Minibinder variants against a Corynebacterium death-on-curing toxin

The target is a Corynebacterium toxin of the death-on-curing family, part of a type II toxin-antitoxin system. The site is a mostly helical surface of nonpolar and polar side chains, with an adjoining strand and loops. The binder is a 90-residue minibinder. All structures and changes in binding here are computed, not measured.

Target sequence: MTGSSPQCLPVDTVIAINKQQTRGRGCLLDYGGLDAALCAPFQEFFGHRRCSSIYEEAAVVLFELATRHPFSDGNKRTAWVVAAVHLNRRGVTVVAEQSEVVELVVDVVCHRISSSDLTLWFVNHSSRL

Starting binder: EDEDEDEDEDEDEDEEDFYPGLPVGYKALLKERQPAVASASGDDRAAARRELRVMIRRIYSSLRLQLDHVSPPTREEYESLLRELEAMMQ

Folding the sequences together gives this model.
């Protein structure tokens, strides 16, 4: 029951990323949740795209992965990497201090930042390549 | 009866690892693209090669820009990948 919808990265690629980051400890617990999170930035409602910018796409996928918790381990790290790699494929890189990234991802998991403020964070911490 | 407090297994909380994870993601992206080049033929292969070169250059530039924002162990990992990418760009 998989849609052939656009995704930020292939599901198998994200599973491989999680395995490497957790040094083999992470396991996929929820395939459907992972698939939905990777498709979420490209959702359309009444013929209109959910996201209006690549920064919103990155924010949506980060939020969805971090909060859906599809893996047994490494969900924060995996969510961050997927968002950053998505922007890289679009010709943009994130540049921020390591502590700022940690704080951002914790704020996402703890529901202390809105999707629109997360989008703005990406706008403010990204450089065109 | 109240001693076994099993905590901190919600998720890996090693915050020092966030930026080291980017080389993993970048390598995974390259690994995904290389079969597409190998399996293509004719004009499609030439296009796939151009896309791979663009991807390599973007990853290279990202690592260069991020390098001054990471800790020394992570910096070494970034520099190792930069050397690999330089070899691929020749």
């Amino acid at each position: 029951m998989t849609g052939s919808s656009p995704q930020c990265l292939p599901v198998d690629t994200v599973i491989a990323i999680n395995k490497q980051q957790t040094r083999g400890r992470g396991c996929l617990l929820d395939y459907g949740g992972l698939d939905a999170a990777l498709c979420a930035p490209f959702q359309e409602f009444f013929g209109h795209r959910r996201c209006s910018s690549i920064y919103e796409e990155a924010a949506v996928v980060l939020f969805e992965l971090a909060t859906r918790h599809p893996f047994s381990d490494g969900n924060k790290r995996t969510a961050w990497v997927v968002a950053a790699v998505h922007l890289n494929r679009r010709g943009v890189t994130v540049v921020a201090e390591q502590s700022e990234v940690v704080e951002l991802v914790v704020d996402v998991v703890c529901h202390r930042i809105s999707s629109s403020d997360l989008t703005l964070w990406f706008v403010n911490h990204s450089s065109r390549l | 009866e109240d001693e076994d407090e099993d905590e901190d297994e919600d998720e890996d909380e090693d915050e020092e690892d966030f930026y080291p994870g980017l080389p993993v993601g970048y390598k995974a992206l390259l690994k995904e693209r290389q079969p597409a080049v190998a399996s293509a033929s004719g004009d499609d292969r030439a296009a796939a090669r151009r896309e791979l070169r663009v991807m390599i250059r973007r990853i290279y530039s990202s690592l260069r820009l991020q390098l001054d924002h990471v800790s020394p162990p992570t910096r070494e990992e970034y520099e190792s990948l930069l050397r690999e990418l330089e070899a691929m760009m020749q």

Each variant is made from the current lead, initially the starting binder. Residues belong to the binder unless marked as the target's.

Introduced into the binder, A28R, R58Y and I59S give a predicted affinity that is severely compromised. No reliable pose emerges. In the lead, Ala28 rests against target Ile17, Arg58 hydrogen-bonds to the backbone of target Arg89, and Ile59 grazes target Asn88. Crowding at 28 and loss of the arginine are both plausible causes.

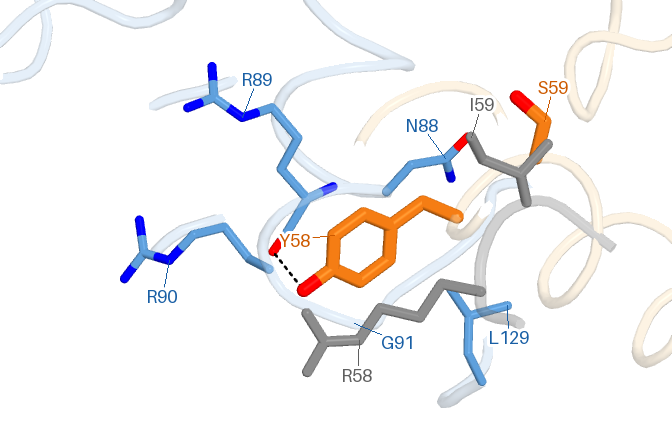
R58Y and I59S near target Asn88, Arg89 and Leu129, with old side chains gray, new ones orange and target residues blue. These views use one predicted model apiece and draw its polar contacts as dashes; the text counts only contacts that most of the models share.

Following D14G, E15R and S61E, the binder is expected to bind more tightly. Loop position 14 has no steady contact either way, Arg15 gives up the contact Glu15 makes with target Val102, and position 61 still only brushes target Leu129. Elsewhere, Tyr26 gains a hydrogen bond to target Asn88, while Leu22 loosens from target Val81. The contacts do not clearly explain the gain. This variant becomes the current lead.

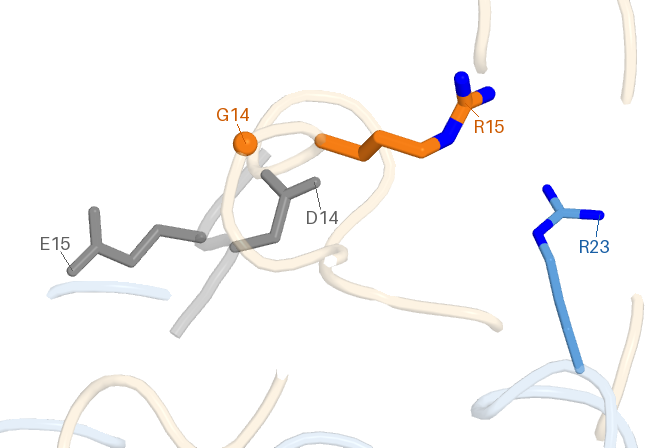
E15R and D14G with target Arg23, the old binder laid onto the new pose.

The variant with G21A, L22F and G25Y has modelled binding far weaker than the current lead's. All three helix 2 positions make closer contact: Ala21 with target Val81, Phe22 with target Ala84 and Asn88, and Tyr25 with target Val85. Tyr26, however, loses its hold on target Val85 and Asn88, suggesting that the added bulk displaces it.

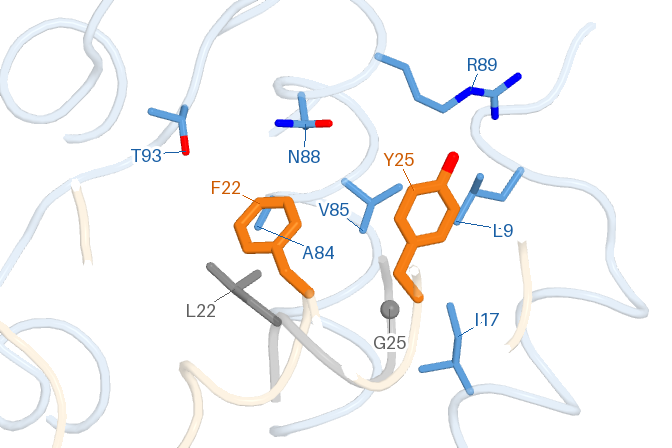
L22F and G25Y near target Ala84, Val85 and Asn88.

All told, the variant with E13N, V24I and R58Y is predicted to bind much more weakly. It adopts a different pose. Position 24 leaves target Ile17, Gln20 and Gln21, and Tyr58 bonds to those glutamines instead of target Asn88 and Arg89. Position 13 has little contact to lose, so the other two edits are likelier causes.

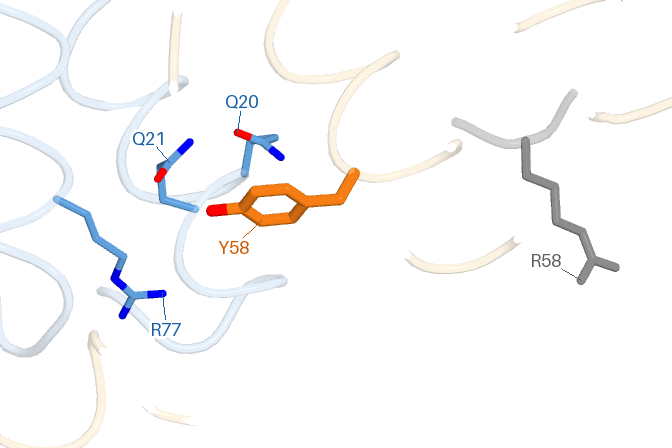
R58Y with target Gln20, Gln21 and Arg77, the old binder laid onto the new pose.

What P20N and L29I do to computed binding is essentially nothing. Ile29 keeps leucine's contacts with target Val85 and Arg89, as suits a similar hydrophobic residue. The pose shifts, with Asn20 hydrogen-bonding to target Gln21 and Glu16 pairing with target Arg77. Losses such as Tyr19's contact with target Val101 may offset these gains. The lead stays.

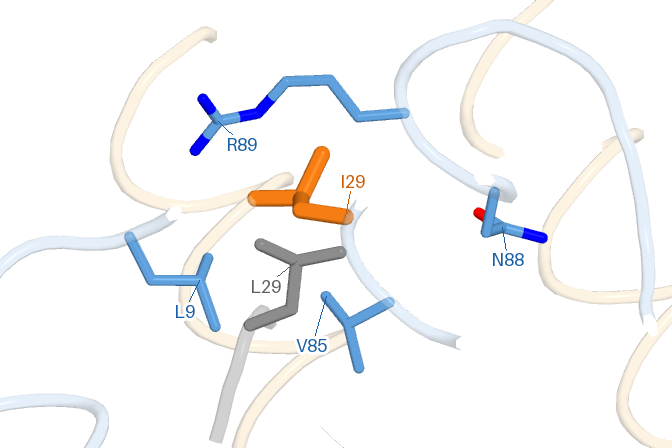
L29I near target Leu9, Val85, Asn88 and Arg89.

The variant with P20T, L22R and S62N is dropped, with far worse predicted binding. It cannot be placed reliably. Leu22 lies near target Trp80, Val81 and Ala84, a nonpolar patch that probably suits arginine poorly. The edits also replace rigid Pro20 and the Ser62 hydroxyl, where the lead hydrogen-bonds to target Thr93.

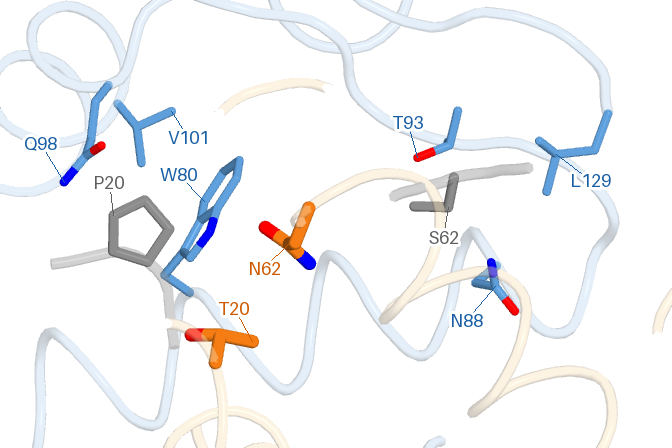
P20T and S62N laid onto the earlier pose, near target Trp80, Thr93 and Gln98.

Introduced together, E7V, E9Y and G25L sharply reduce predicted affinity. No dependable pose results. Glu7 and Glu9 have no steady target contact in the lead, whereas Gly25 sits close to target Ile17, Val81 and Val85. A leucine there may keep helix 2 from settling against the target.

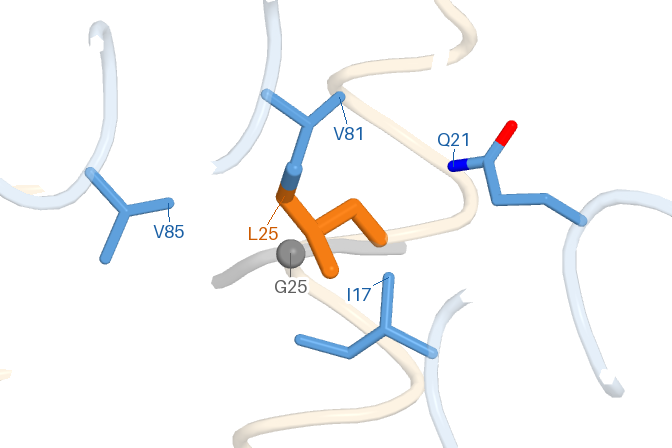
G25L among target Ile17, Gln21, Val81 and Val85.

Following E7Q, D8Q and Y26E, the binder is expected to bind far less tightly. Its placement is uncertain. Positions 7 and 8 have little or no contact in the lead, but Tyr26 lies against target Val85 and Asn88. Trading that aromatic ring for a carboxylate is the likeliest cause.

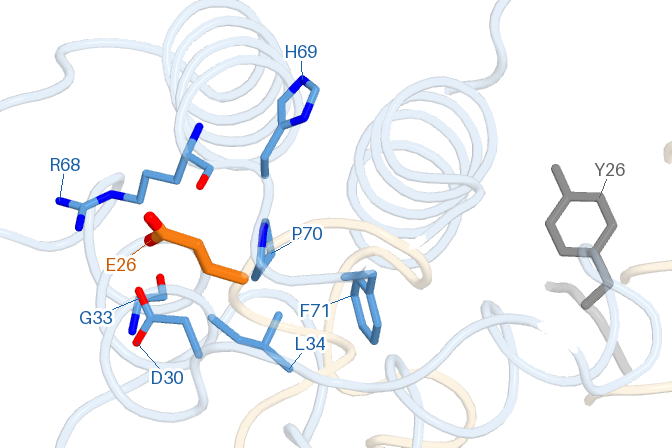
Y26E laid onto the earlier pose, with target Arg68, His69, Pro70 and Phe71.

The variant with D6E, E32Q and L65Y has modelled binding on par with the current lead's. Position 6 stays out of contact, and Gln32 still meets target Pro10. Tyr65 keeps leucine's contact with target Val95, reaches target Thr93 and hydrogen-bonds to target Ser127. Ser62 and His69 lose packing against the same threonine and valine, so the ring may simply redistribute contact. The edits are not kept.

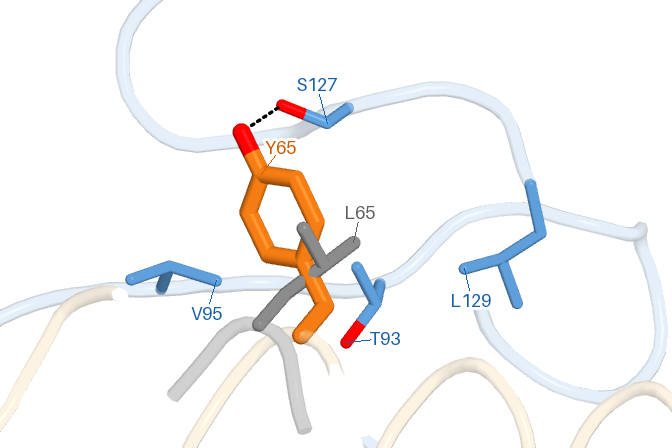
L65Y near target Thr93, Val95, Ser127 and Leu129.

All told, the variant with E13R and Q66M is predicted to bind more weakly. Gln66 hydrogen-bonds to the backbone of target Val94, whereas Met66 only rests against target Val95. Exposed strand backbone probably favors a polar partner. Arg13 also loses a glancing contact with target Lys76, and the two effects cannot be separated.

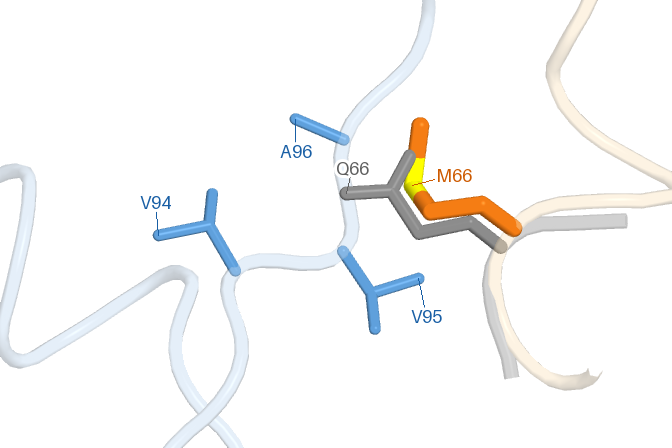
Q66M beside target Val94, Val95 and Ala96.

What D17Y and S62A do to computed binding is negligible. Tyr17 gains contact with target Arg77. Ala62 loses serine's hydrogen bond to target Thr93 but nestles against that residue and target Leu129. The bond is either dispensable or compensated for, and the lead is unchanged.

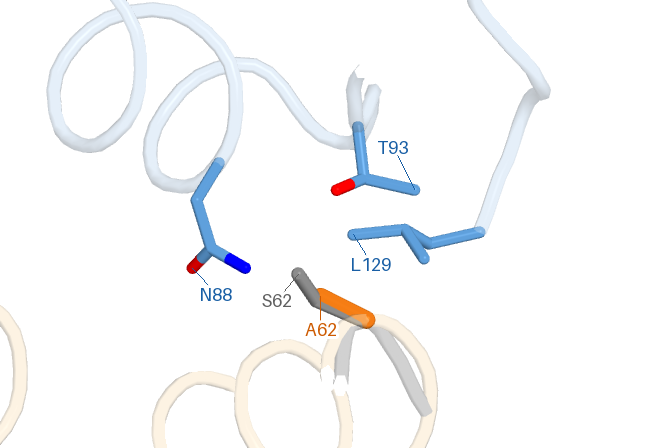
S62A near target Asn88, Thr93 and Leu129.

The variant with Y19T and R58D is dropped, with worse predicted binding. Thr19 trades tyrosine's contact with target Val101 for a hydrogen bond to target Gln98. Asp58 keeps its backbone bond to target Asn88 but no longer reaches target Gly91 or the backbone of target Arg89. Both replacements may be too short, and aspartate also lacks arginine's hydrogen-bond donors.

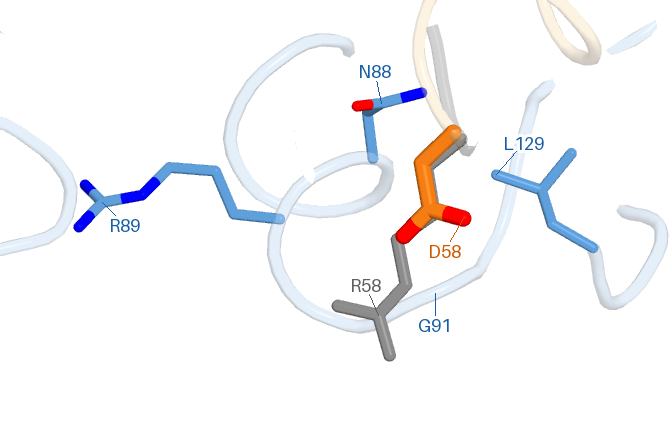
R58D near target Asn88, Arg89, Gly91 and Leu129.

Introduced into the binder, D17P, L22V and P35A give a much lower predicted affinity. These positions make only light contact or none, yet the pose shifts and Val24 leaves target Ile17 and Gln21. Proline may constrain the loop, and branched valine may suit helix 2 less well than leucine, but the contacts do not identify a cause.

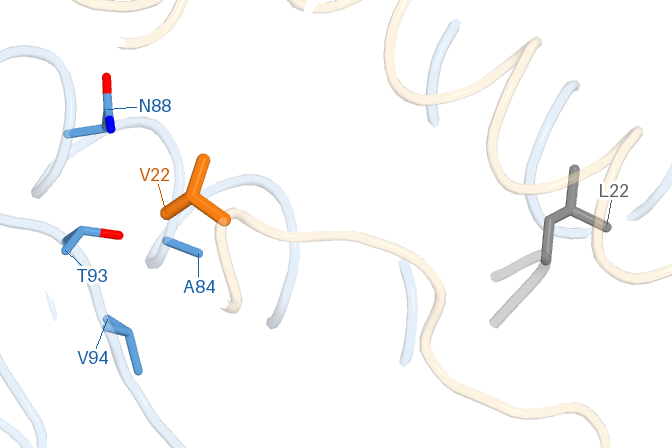
L22V with target Ala84 and Asn88, the old binder laid onto the new pose.

Following E9I and G25E, the binder is expected to bind much less tightly. Ile9 only skims the target. Glu25 meets target Val85 and forms a salt bridge with target Arg89, but the pose shifts and Val24 loses target Ile17 and Gln20. As with tyrosine and leucine, a side chain at 25 seems to disturb how helix 2 sits.

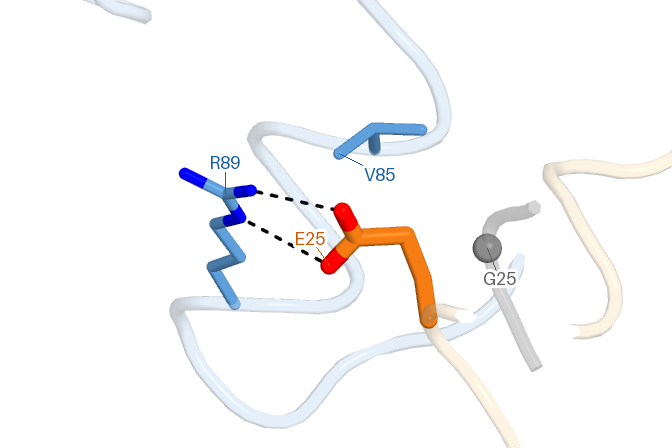
G25E with target Val85 and Arg89, the old binder laid onto the new pose.

The variant with A28I, H69V and A87R has modelled binding far weaker than the current lead's. No trustworthy pose is found. In the lead, Ala87 has no steady contact, His69 lies along target Val95, Ala96 and Glu97, and Ala28 faces target Ile17. The earlier result with A28R makes crowding at 28 a reasonable suspect.

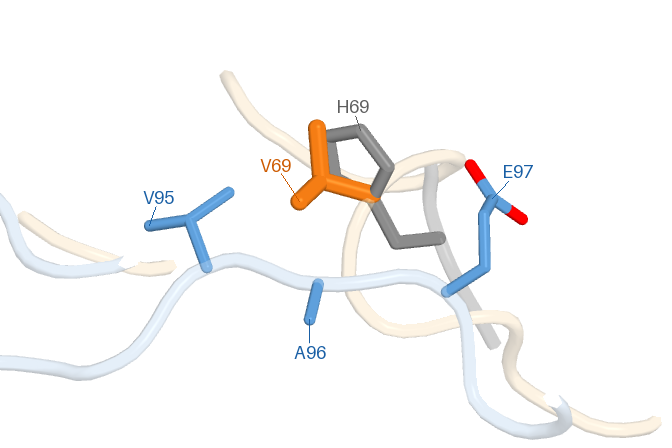
H69V laid onto the earlier pose, beside target Val95, Ala96 and Glu97.

The variant with E11A and H69V is a keeper, with better predicted binding. Position 11 has no steady contact before or after. Val69 loses histidine's hydrogen bond to target Glu97 but still covers target Val95, Ala96 and Glu97, and its backbone bonds to target Gln98. Elsewhere, Phe18 gains contact with target Val101, Leu22 with target Val81, and Ser62 with target Asn88. Neither edit can be credited alone, though the result suggests H69V was not the main problem in the previous variant.

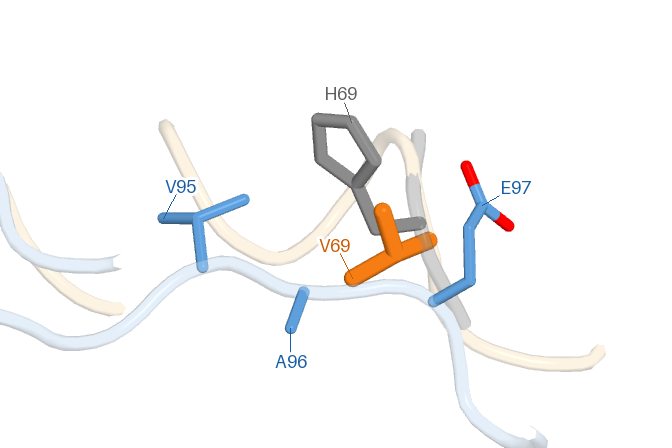
H69V beside target Val95, Ala96 and Glu97.

This last variant is the best predicted binder overall, carrying E11A, D14G, E15R, S61E and H69V.

Final binder: EDEDEDEDEDADEGREDFYPGLPVGYKALLKERQPAVASASGDDRAAARRELRVMIRRIYESLRLQLDVVSPPTREEYESLLRELEAMMQ

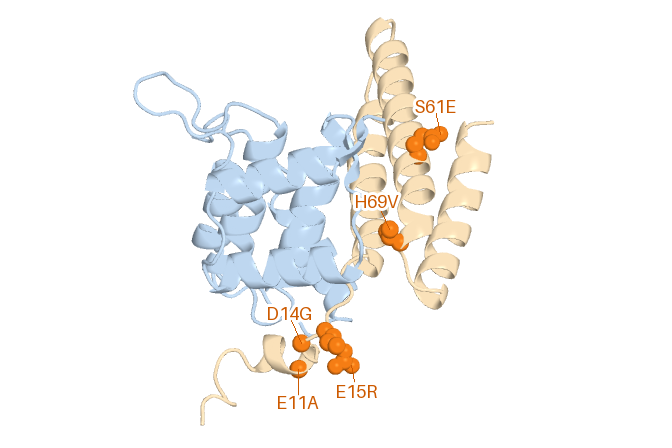
The final complex, with the target pale blue, the binder pale orange and side chains that differ from the start as orange spheres.

The predictions favor a binder that lays nonpolar side chains across the target's helices: Phe18 and Tyr19 around target Val101, Leu22 on target Val81, Val24 on target Ile17, and Tyr26 and Leu29 on target Val85. Tyr26's ring appears to matter more than its hydrogen bond. On helix 3, they favor long hydrogen-bonding side chains at 58 and 66 that reach the target's backbone, and they accept serine or alanine at 62 and valine at 69.

Because every variant combines edits, these preferences are inferences. The predictions argue against enlarging Gly25 or Ala28, putting charge at 22 or 26, resizing Leu22, or replacing Arg58 with tyrosine or aspartate. New contacts seem to help little if they unseat helix 2.